Interviewer: The target is a YchJ family protein from Actinomycetes, or possibly one domain of it: SPTTKALYRERISAFVVGDAGYLLRTWHPATRPARLDVEGTADGPRWTGLEILTTTGGSAFHAEGTVAFRAHYTTADGPGVQEEHSRFLRHEGLWVYHSAL

The starting binder is an antibody Fv: VH: QVQLVQSGAEVKKPGASVKLSCKASGFISRYAVISWVRQAPGQGLEWMGEIDLRDGETNYAQKFQGRVTITADTSTSTAYMELSSLRSEDTAVYYCARGAAVPNIFNGSTVYNAFLSWGQGTLVTVSS VL: DIQMTQSPSSLSASVGDKVTITCHASQGISTLLAWYQQKPGKAPKPLIYAADELLSGVPSRFSGGGSGADYTLTISSLQPEDFATYYCQQYYSPPRTFGQGTKVEIK

This is the structural model for those sequences.
């Protein structure tokens, strides 16, 4: 992806559909888990809203970028919210997710 | 909405043990933790420990480590809390509470929610 | 363990007053904070999750805010049914500690 905002959106989509391969390929090797279980079940979360709160860097000319976001979900137990301030780096010329800040 | 129904009141002598149950009804998800929270008369809420329904992992407050055991039986949708070596200061209402435990949408790690469902409470009285 | 300190421990107020309760965590908790209302003889009722998200059915006079280590619950115009004890709770990490509670009484 050409920007961290684009990669952010692609990874969110991959997570929702359970594409672990794409998530692992776009994850920095230093922080990548050995295995990622993203297969949903009928009783898992339903994602109801995603918003970017702030971004830094992350253009085609930057070496580092961040995205702060809020994700809304529901489960059988009710509504919930997740927030993360995510760090992105270049690895072998491509944007990858590194870690939560 | 998940409803949590707890076992009835207990009267115990010092040194005994008590085992309380908390049965969930309605649509049940294993993406959750069940916590036990107690409240002594006139006092605030005290978190005792929890069990993650996905892997059975438990976490206990240091104060109760060694005296409390929390278990779950997924086939009956029932969680249990056993407290041993009872003392008079263990007299309290014991609540079970349930909160979601879901994957972080970005990295897959577990993120917890607040306790959105609470049982009705079980009074345990410890008297000599 | 993350210590949660509520202020004040009690307050007296009249119907229609604005009430503010604060909750301080001994470290940052990334907005992973809930507020509960409890009336005598009843289980706590969740009001707010994620510091500022109202649950369905909670009146709009309730609001939450804050970030980092400092959080607030505000009741913009107190009603007779709001006299209760309020607890904050962090759910950032176990043990998921509660504040000591704030009793809101009729003046």
């Amino acid at each position: 992806s050409p920007t961290t905002k684009a990669l952010y959106r692609e990874r969110i989509s991959a997570f929702v559909v359970g594409d672990a391969g794409y998530l692992l390929r776009t994850w920095h090797p230093a922080t990548r888990p050995a295995r990622l279980d993203v297969e949903g079940t009928a009783d898992g979360p339903r994602w109801t809203g995603l918003e970017i709160l702030t971004t830094t860097g992350g253009s085609a000319f930057h070496a580092e970028g961040t995205v702060a976001f809020r994700a809304h979900y529901t489960t059988a137990d009710g509504p919930g919210v997740q927030e993360e301030h995510s760090r992105f780096l270049r690895h072998e010329g491509l944007w990858v997710y590194h870690s939560a800040l | 909405q998940v409803q949590l129904v707890q076992s009835g009141a207990e009267v115990k002598k010092p040194g005994a043990s008590v085992k309380l149950s908390c049965k969930a009804s309605g649509f049940i998800s294993r993406y959750a933790v069940i916590s036990w929270v107690r409240q002594a008369p006139g006092q605030g809420l005290e978190w005792m420990g929890e069990i993650d329904l996905r892997d059975g992992e438990t976490n206990y407050a240091q104060k109760f480590q060694g005296r409390v055991t929390i278990t779950a039986d997924t086939s009956t949708s029932t969680a249990y809390m056993e407290l041993s070596s009872l003392r008079s200061e263990d007299t309290a209402v014991y609540y079970c509470a349930r909160g979601a435990a879901v994957p972080n949408i970005f990295n897959g790690s577990t993120v917890y929610n607040a306790f959105l469902s609470w049982g009705q409470g079980t009074l345990v009285t410890v008297s000599s | 363990d993350i210590q949660m300190t509520q202020s004040p421990s009690s307050l007296s107020a009249s119907v229609g007053d604005k009430v503010t309760i604060t909750c301080h965590a001994s470290q940052g908790i990334s907005t992973l904070l809930a507020w509960y209302q409890q009336k005598p003889g009843k289980a706590p009722k969740p009001l707010i999750y994620a510091a500022d998200e109202l649950l369905s059915g909670v009146p709009s006079r309730f609001s939450g805010g804050g970030s980092g280590a400092d959080y607030t619950l505000t009741i913009s115009s107190l009603q007779p049914e709001d006299f209760a004890t309020y607890y904050c709770q962090q759910y950032y990490s176990p043990p998921r500690t509660f504040g000591q509670g704030t009793k809101v009484e009729i003046k």

Where does it sit?

Designer: In the model, VH CDR-H3 reaches between the target's helix bearing Tyr8, Ile12 and Phe15 and strands bearing Phe69, Gln82 and Glu84. VH CDR-H1 lies near Asp43, and VL CDR-L2 near Pro79 and Val81. Residues marked VH or VL are the antibody's, numbered sequentially along each chain; all others are the target's. Every structure and outcome here is computed, not measured.

Interviewer: Each candidate is compared with the reference, the best design so far. What comes of VH Y31Q, in CDR-H1?

Designer: Predicted binding is about the same. VH Tyr31 rests against Asp43 and Gly44, whereas the glutamine hydrogen-bonds to Thr41. The exchange seems to be an even one, and the starting design remains the reference.

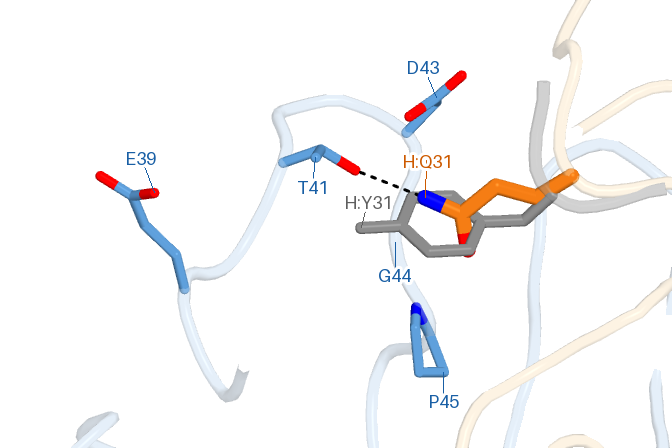
VH Y31Q near target Thr41, Asp43 and Gly44, with the old side chain gray, the new one orange and target residues blue. Each close-up shows one of several predicted models, with close polar atoms joined by dashes; the text follows the consensus of the predictions, so the two can differ.

Interviewer: What about VH S29K in CDR-H1 together with VH F106I in CDR-H3?

Designer: That is a better predicted binder, and it becomes the reference. The lysine gives up the serine's hydrogen bond to the Asp43 backbone and lies along Asp43 and Ala76. The isoleucine keeps the phenylalanine's contacts with Tyr8, Ile12, Phe69 and Tyr97 and its backbone bond to Arg11, but loses Ser86 and Phe88. An aliphatic chain may fit this pocket more comfortably, though neither change can be credited alone.

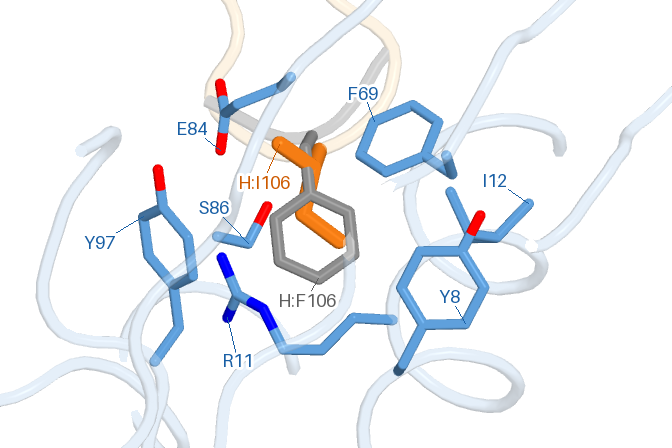
VH F106I among target Tyr8, Arg11, Ile12, Phe69 and Tyr97.

Interviewer: And VH G108R in CDR-H3, with VL D52Q in CDR-L2?

Designer: The pair gives a poorer predicted binder and is dropped. Where the glycine only grazes Phe15 and Leu36, the arginine presses against both, reaches Val38 and hydrogen-bonds to the Asp37 backbone. Meanwhile, the glutamine loses the salt bridge from VL Asp52 to Arg70. The cost could lie in that lost charge or in replacing a glycine, whose flexible backbone the loop may need.

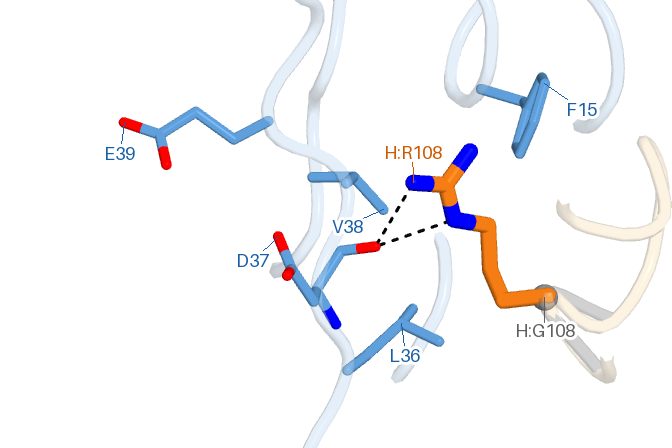
VH G108R beside target Phe15, Leu36, Asp37 and Val38.

Interviewer: Suppose VH K29S restores that serine, alongside VH A100S in CDR-H3.

Designer: The prediction hardly moves, so the reference stands. VH Ser29 leaves the lysine's contacts with Asp43 and Ala76 and hydrogen-bonds to Asp77. VH Ser100 also touches Asp77, which the alanine only skims. This hints that the earlier gain owes more to VH F106I than to the lysine, although the accompanying change clouds the comparison.

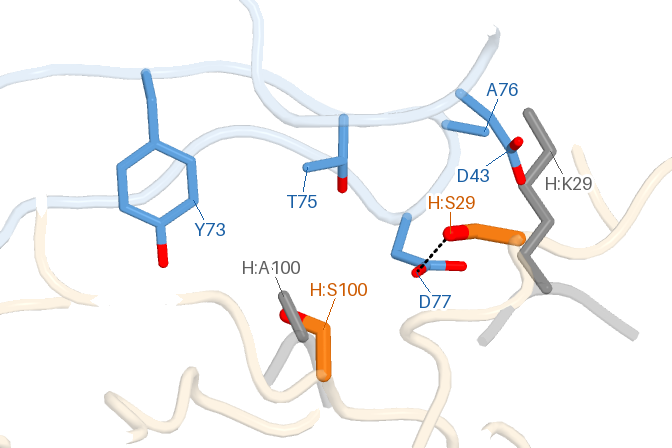
VH K29S and VH A100S near target Asp43, Thr75, Ala76 and Asp77.

Interviewer: How does VH R98K fare, at the base of CDR-H3?

Designer: It is neither a better nor a poorer predicted binder. Like the arginine, the lysine lies against Asp77 and forms a salt bridge with it. Either positive side chain appears to serve, and the reference keeps its arginine.

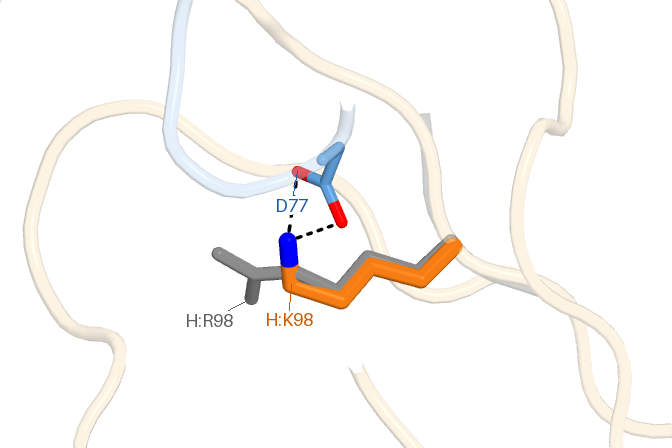
VH R98K facing target Asp77.

Interviewer: What happens with VL D52V and VL L55S, both in CDR-L2?

Designer: Predicted binding stays level, and neither is kept. The valine cannot make the aspartate's salt bridge to Arg70, and the serine loses the leucine's contact with Pro79. Both interactions therefore look dispensable. That also shifts suspicion for the earlier loss away from VL D52Q and toward VH G108R, without proving it.

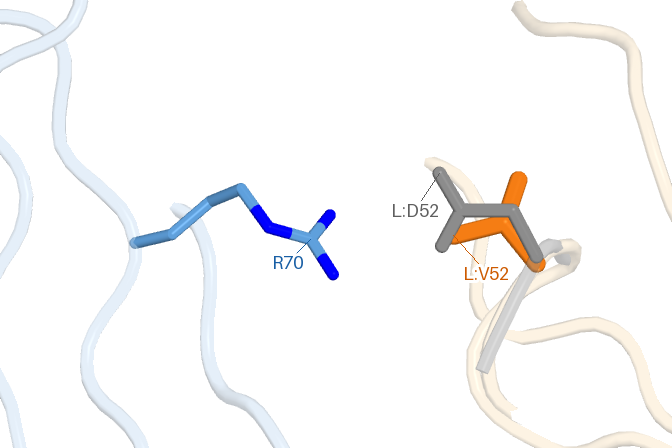
VL D52V beside target Arg70.

Interviewer: What does VH I105S do in CDR-H3?

Designer: It makes a far poorer predicted binder and is discarded. The isoleucine nestles among Ile12, Trp47 and Phe69 while its backbone hydrogen-bonds to Gln82. The serine touches Phe15 and Trp47, but loses Ile12, Phe69 and the backbone bond. A small polar group probably leaves this hydrophobic pocket unfilled and the loop poorly anchored.

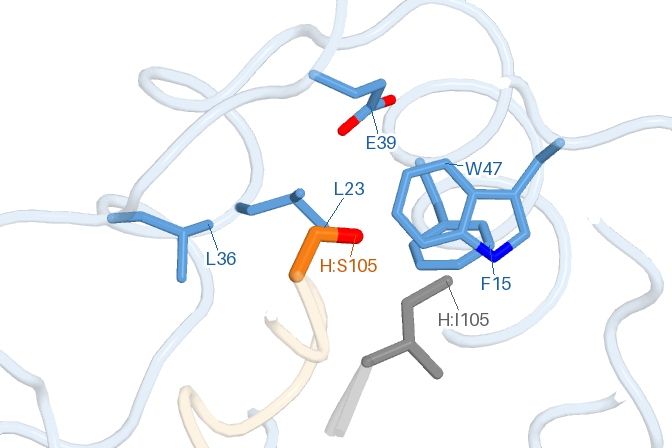
VH I105S, with the old binder laid onto the new pose, near target Phe15, Leu23, Leu36 and Trp47.

Interviewer: Take VH A100L with VL T31I, the latter in CDR-L1.

Designer: Together they give a better predicted binder, now the reference. The leucine settles against Thr75 and Asp77, and the isoleucine against Glu83, all scarcely reached by the smaller originals. VH Asn113 also switches its hydrogen bond from the Pro79 backbone to Tyr73. Larger nonpolar side chains plausibly close gaps here, since even polar residues offer carbon surfaces to lean on, but the contribution of each change is unresolved.

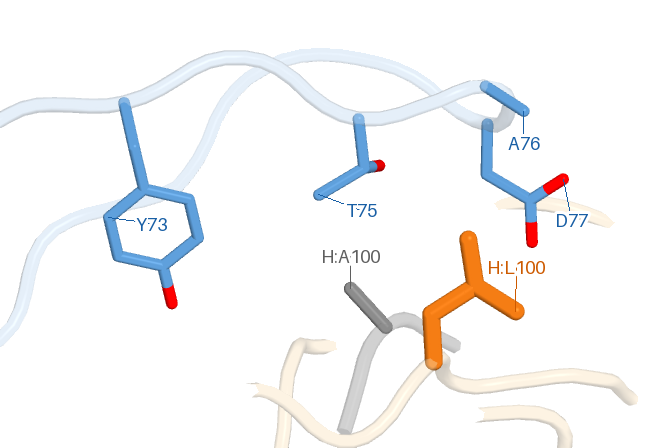
VH A100L near target Tyr73, Thr75, Ala76 and Asp77.

Interviewer: Where do VH R30N in CDR-H1 and VH N104Q in CDR-H3 lead?

Designer: To a poorer predicted binder, so both are left behind. VH Arg30 only brushes Glu39 and Asp43, and its replacement only brushes Asp43. VH Asn104 hydrogen-bonds to Glu84, whereas the longer glutamine touches it without bonding. VH Asn113 also loses Tyr73 and returns to Pro79. The extra length may spoil the bonding geometry, though removing a positive charge near acidic residues could matter too.

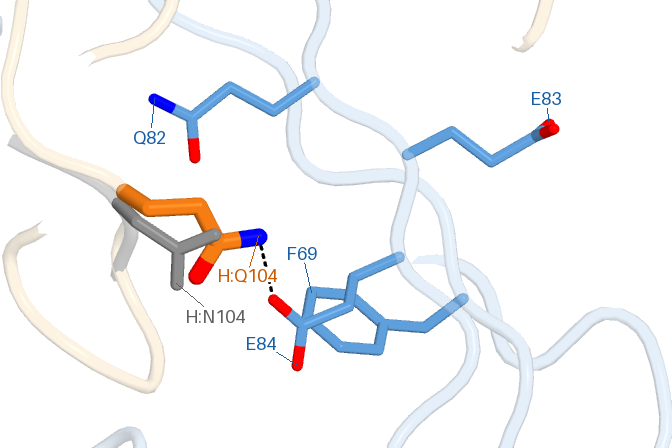
VH N104Q near target Phe69, Gln82, Glu83 and Glu84.

Interviewer: What about the framework change VL Y49H?

Designer: It makes no appreciable difference to predicted binding. Histidine covers Pro79 and Gly80 just as tyrosine does, suggesting that either flat ring suits this stretch. The tyrosine stays.

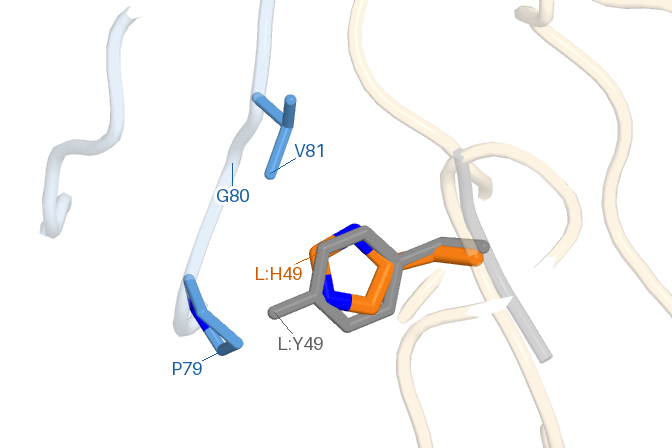
VL Y49H against target Pro79, Gly80 and Val81.

Interviewer: And VH I28M in CDR-H1, combined with VL E53P in CDR-L2?

Designer: This candidate is on a par with the reference as a predicted binder and is not adopted. VH Ile28 touches Ala76 and VL Glu53 touches Val81, while neither replacement keeps a steady contact. Those peripheral interactions apparently contribute little.

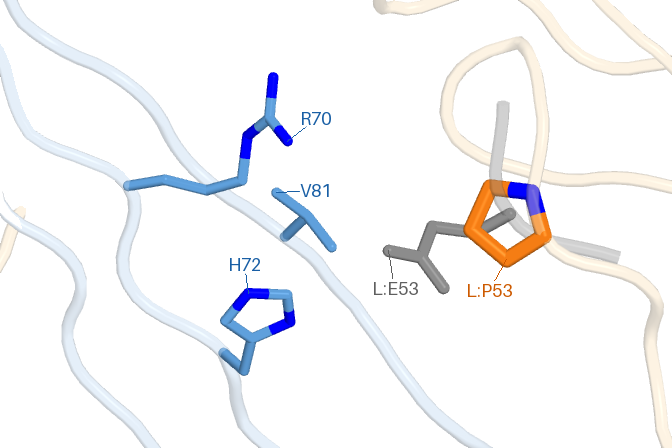
VL E53P near target Arg70, His72 and Val81.

Interviewer: What is the result of VH Y31W?

Designer: There is no real change in predicted binding, and the reference holds. The tyrosine rests on Gly44, while the tryptophan merely skims Asp43. The bigger ring seems to find no pocket along this target loop.

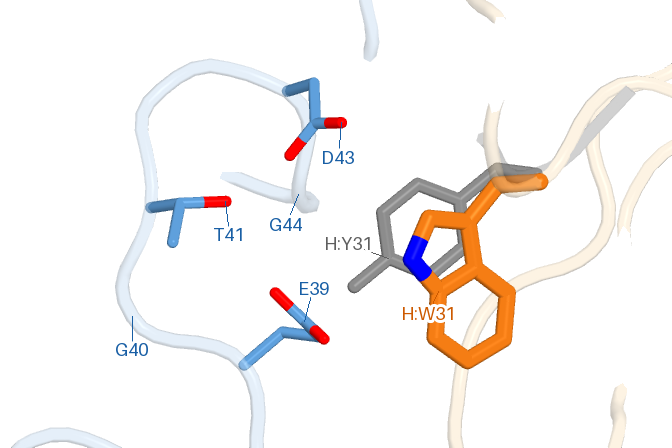
VH Y31W beside target Glu39, Thr41, Asp43 and Gly44.

Interviewer: How about VH V102F in CDR-H3, paired with VL Y49H?

Designer: A far poorer predicted binder results, and it is set aside. The phenylalanine touches Pro45 and Tyr73 as the valine does, but neighbouring VH Pro103 loses Pro45. VL His49 trades its ring contacts for a hydrogen bond to the Pro79 backbone. Since VL Y49H alone is neutral, the phenylalanine is the likely cause, perhaps because it is too bulky and displaces the loop.

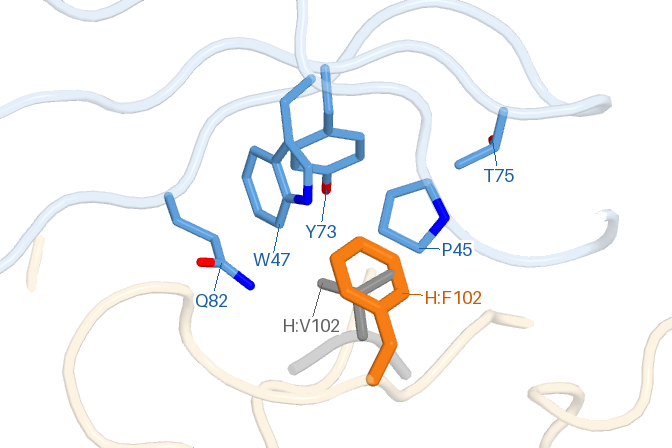
VH V102F near target Pro45, Trp47, Tyr73 and Gln82.

Interviewer: What does VH Y31S bring?

Designer: Much the same predicted binding, so the tyrosine remains. The serine exchanges the Gly44 contact for a hydrogen bond to Asp43. With glutamine, tryptophan and serine all comparable to tyrosine, this position appears to care little about size.

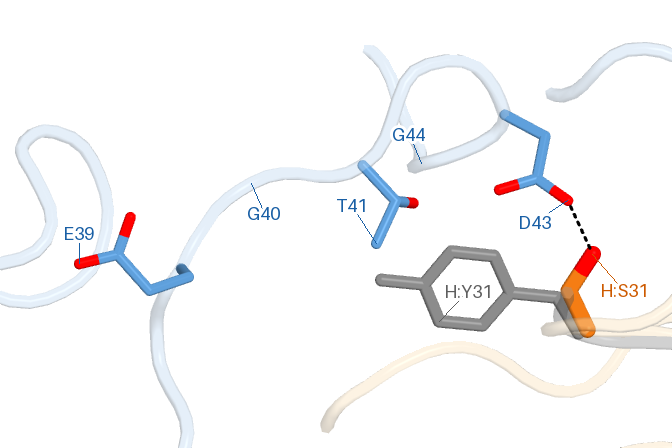
VH Y31S beside target Thr41, Asp43 and Gly44.

Interviewer: Consider VH N107R and VH N113K, both in CDR-H3.

Designer: They yield a poorer predicted binder and are not retained. VH Asn107 sits against Trp27 and Tyr97 and hydrogen-bonds to Glu84 and Tyr97. The arginine adds Ala100 and makes a salt bridge with Glu84, but loses the Tyr97 bond. The lysine gives up VH Asn113's bond to Tyr73, reaches Thr75 and bonds to the backbone of Gly78 and Pro79. The contacts do not readily explain the loss; burying long charged chains may cost more than it returns.

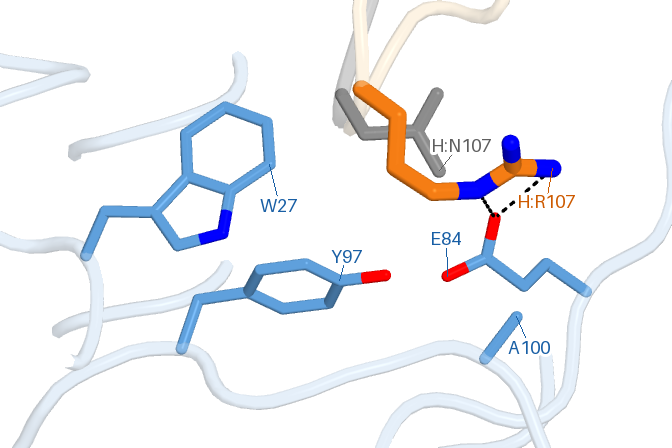
VH N107R among target Trp27, Glu84, Tyr97 and Ala100.

Interviewer: What follows from VH N104R with the reversion VL I31T?

Designer: Again the candidate is a poorer predicted binder, leaving the reference in place. The arginine replaces the asparagine's hydrogen bond to Glu84 with a salt bridge, but VH Asn107 loses its own bond to Glu84 and VH Ile106 loses Ile12. The threonine also lets go of Glu83. Either change could be responsible, though the arginine, like the earlier glutamine, may be too long for this spot.

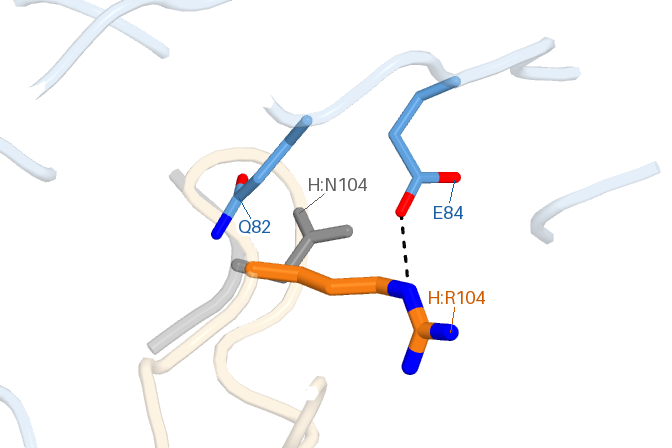
VH N104R beside target Gln82 and Glu84.

Interviewer: And VH R98H with VL I31L?

Designer: That combination is a poorer predicted binder, so neither is carried forward. The histidine, usually uncharged, touches Asp77 without the arginine's salt bridge, while the leucine keeps the isoleucine's contact with Glu83. VH Val102 and VH Pro103 also lose Pro45. Because lysine is tolerated at VH position 98, the missing charge is a reasonable suspect, although the leucine is not cleared.

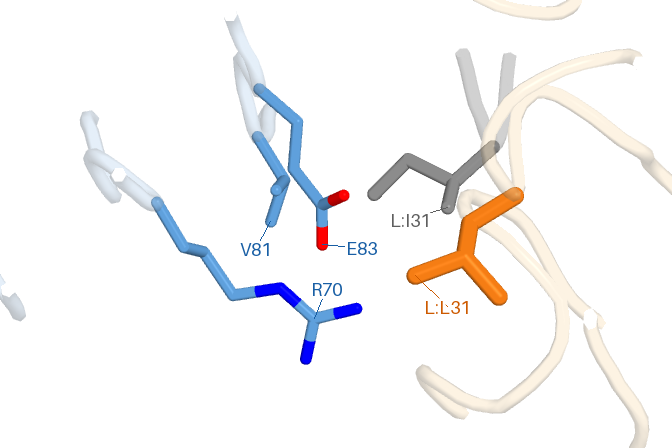
VL I31L near target Arg70, Val81 and Glu83.

Interviewer: What comes of VH I106M?

Designer: It is a better predicted binder and becomes the reference. The methionine keeps the isoleucine's contacts with Tyr8, Ile12, Phe69 and Tyr97 and the backbone bond to Arg11, and now also lies against Arg11 and Glu84. A long, flexible, unbranched chain may follow the pocket's shape more closely than branched isoleucine or the original rigid ring.

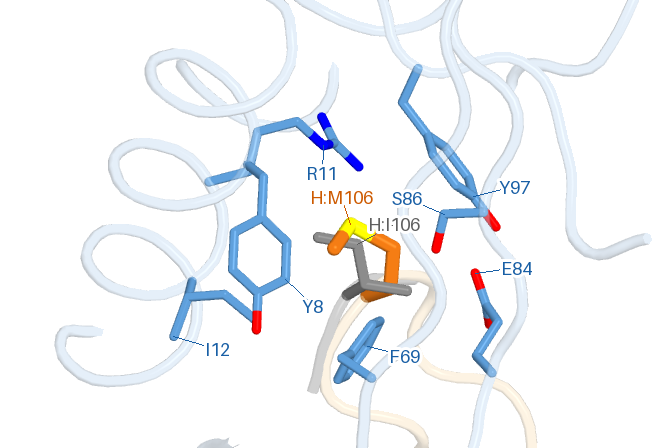
VH I106M among target Tyr8, Arg11, Ile12, Phe69, Glu84 and Tyr97.

Interviewer: Which design is best overall?

Designer: That last candidate, a far better predicted binder than the start, with a confidently modelled interface. It carries VH S29K, VH A100L, VH F106M and VL T31I: VH: QVQLVQSGAEVKKPGASVKLSCKASGFIKRYAVISWVRQAPGQGLEWMGEIDLRDGETNYAQKFQGRVTITADTSTSTAYMELSSLRSEDTAVYYCARGLAVPNIMNGSTVYNAFLSWGQGTLVTVSS VL: DIQMTQSPSSLSASVGDKVTITCHASQGISILLAWYQQKPGKAPKPLIYAADELLSGVPSRFSGGGSGADYTLTISSLQPEDFATYYCQQYYSPPRTFGQGTKVEIK

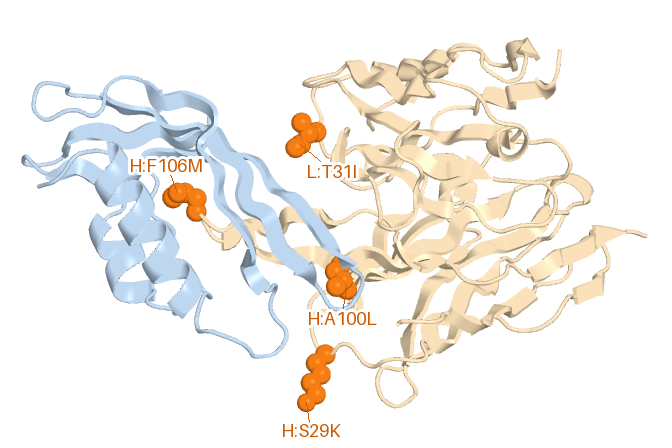
The whole final complex, with the target pale blue, the binder pale orange and side chains that differ from the start as orange spheres.

Interviewer: So what does this target want from a binder?

Designer: The predictions favor a hydrophobic CDR-H3 tip in the pocket around Ile12 and Phe69, with isoleucine at VH 105 and methionine at VH 106. They appear to prefer a compact valine at VH 102, short asparagines at VH 104, 107 and 113 bonding to Glu84, Tyr97 and Tyr73, and a positive charge at VH 98 facing Asp77. Leucine at VH 100 and isoleucine at VL 31 are favored as a pair. VH 31 and the tested positions in and beside CDR-L2 look tolerant.

The clearest things to avoid are a small polar residue at VH 105 and, very probably, a bulky ring at VH 102. Long charged replacements for the CDR-H3 asparagines or VH Gly108 also look unfavorable, though they appear only in paired changes. On this target, the predictions reward a close fit more reliably than added contacts or salt bridges.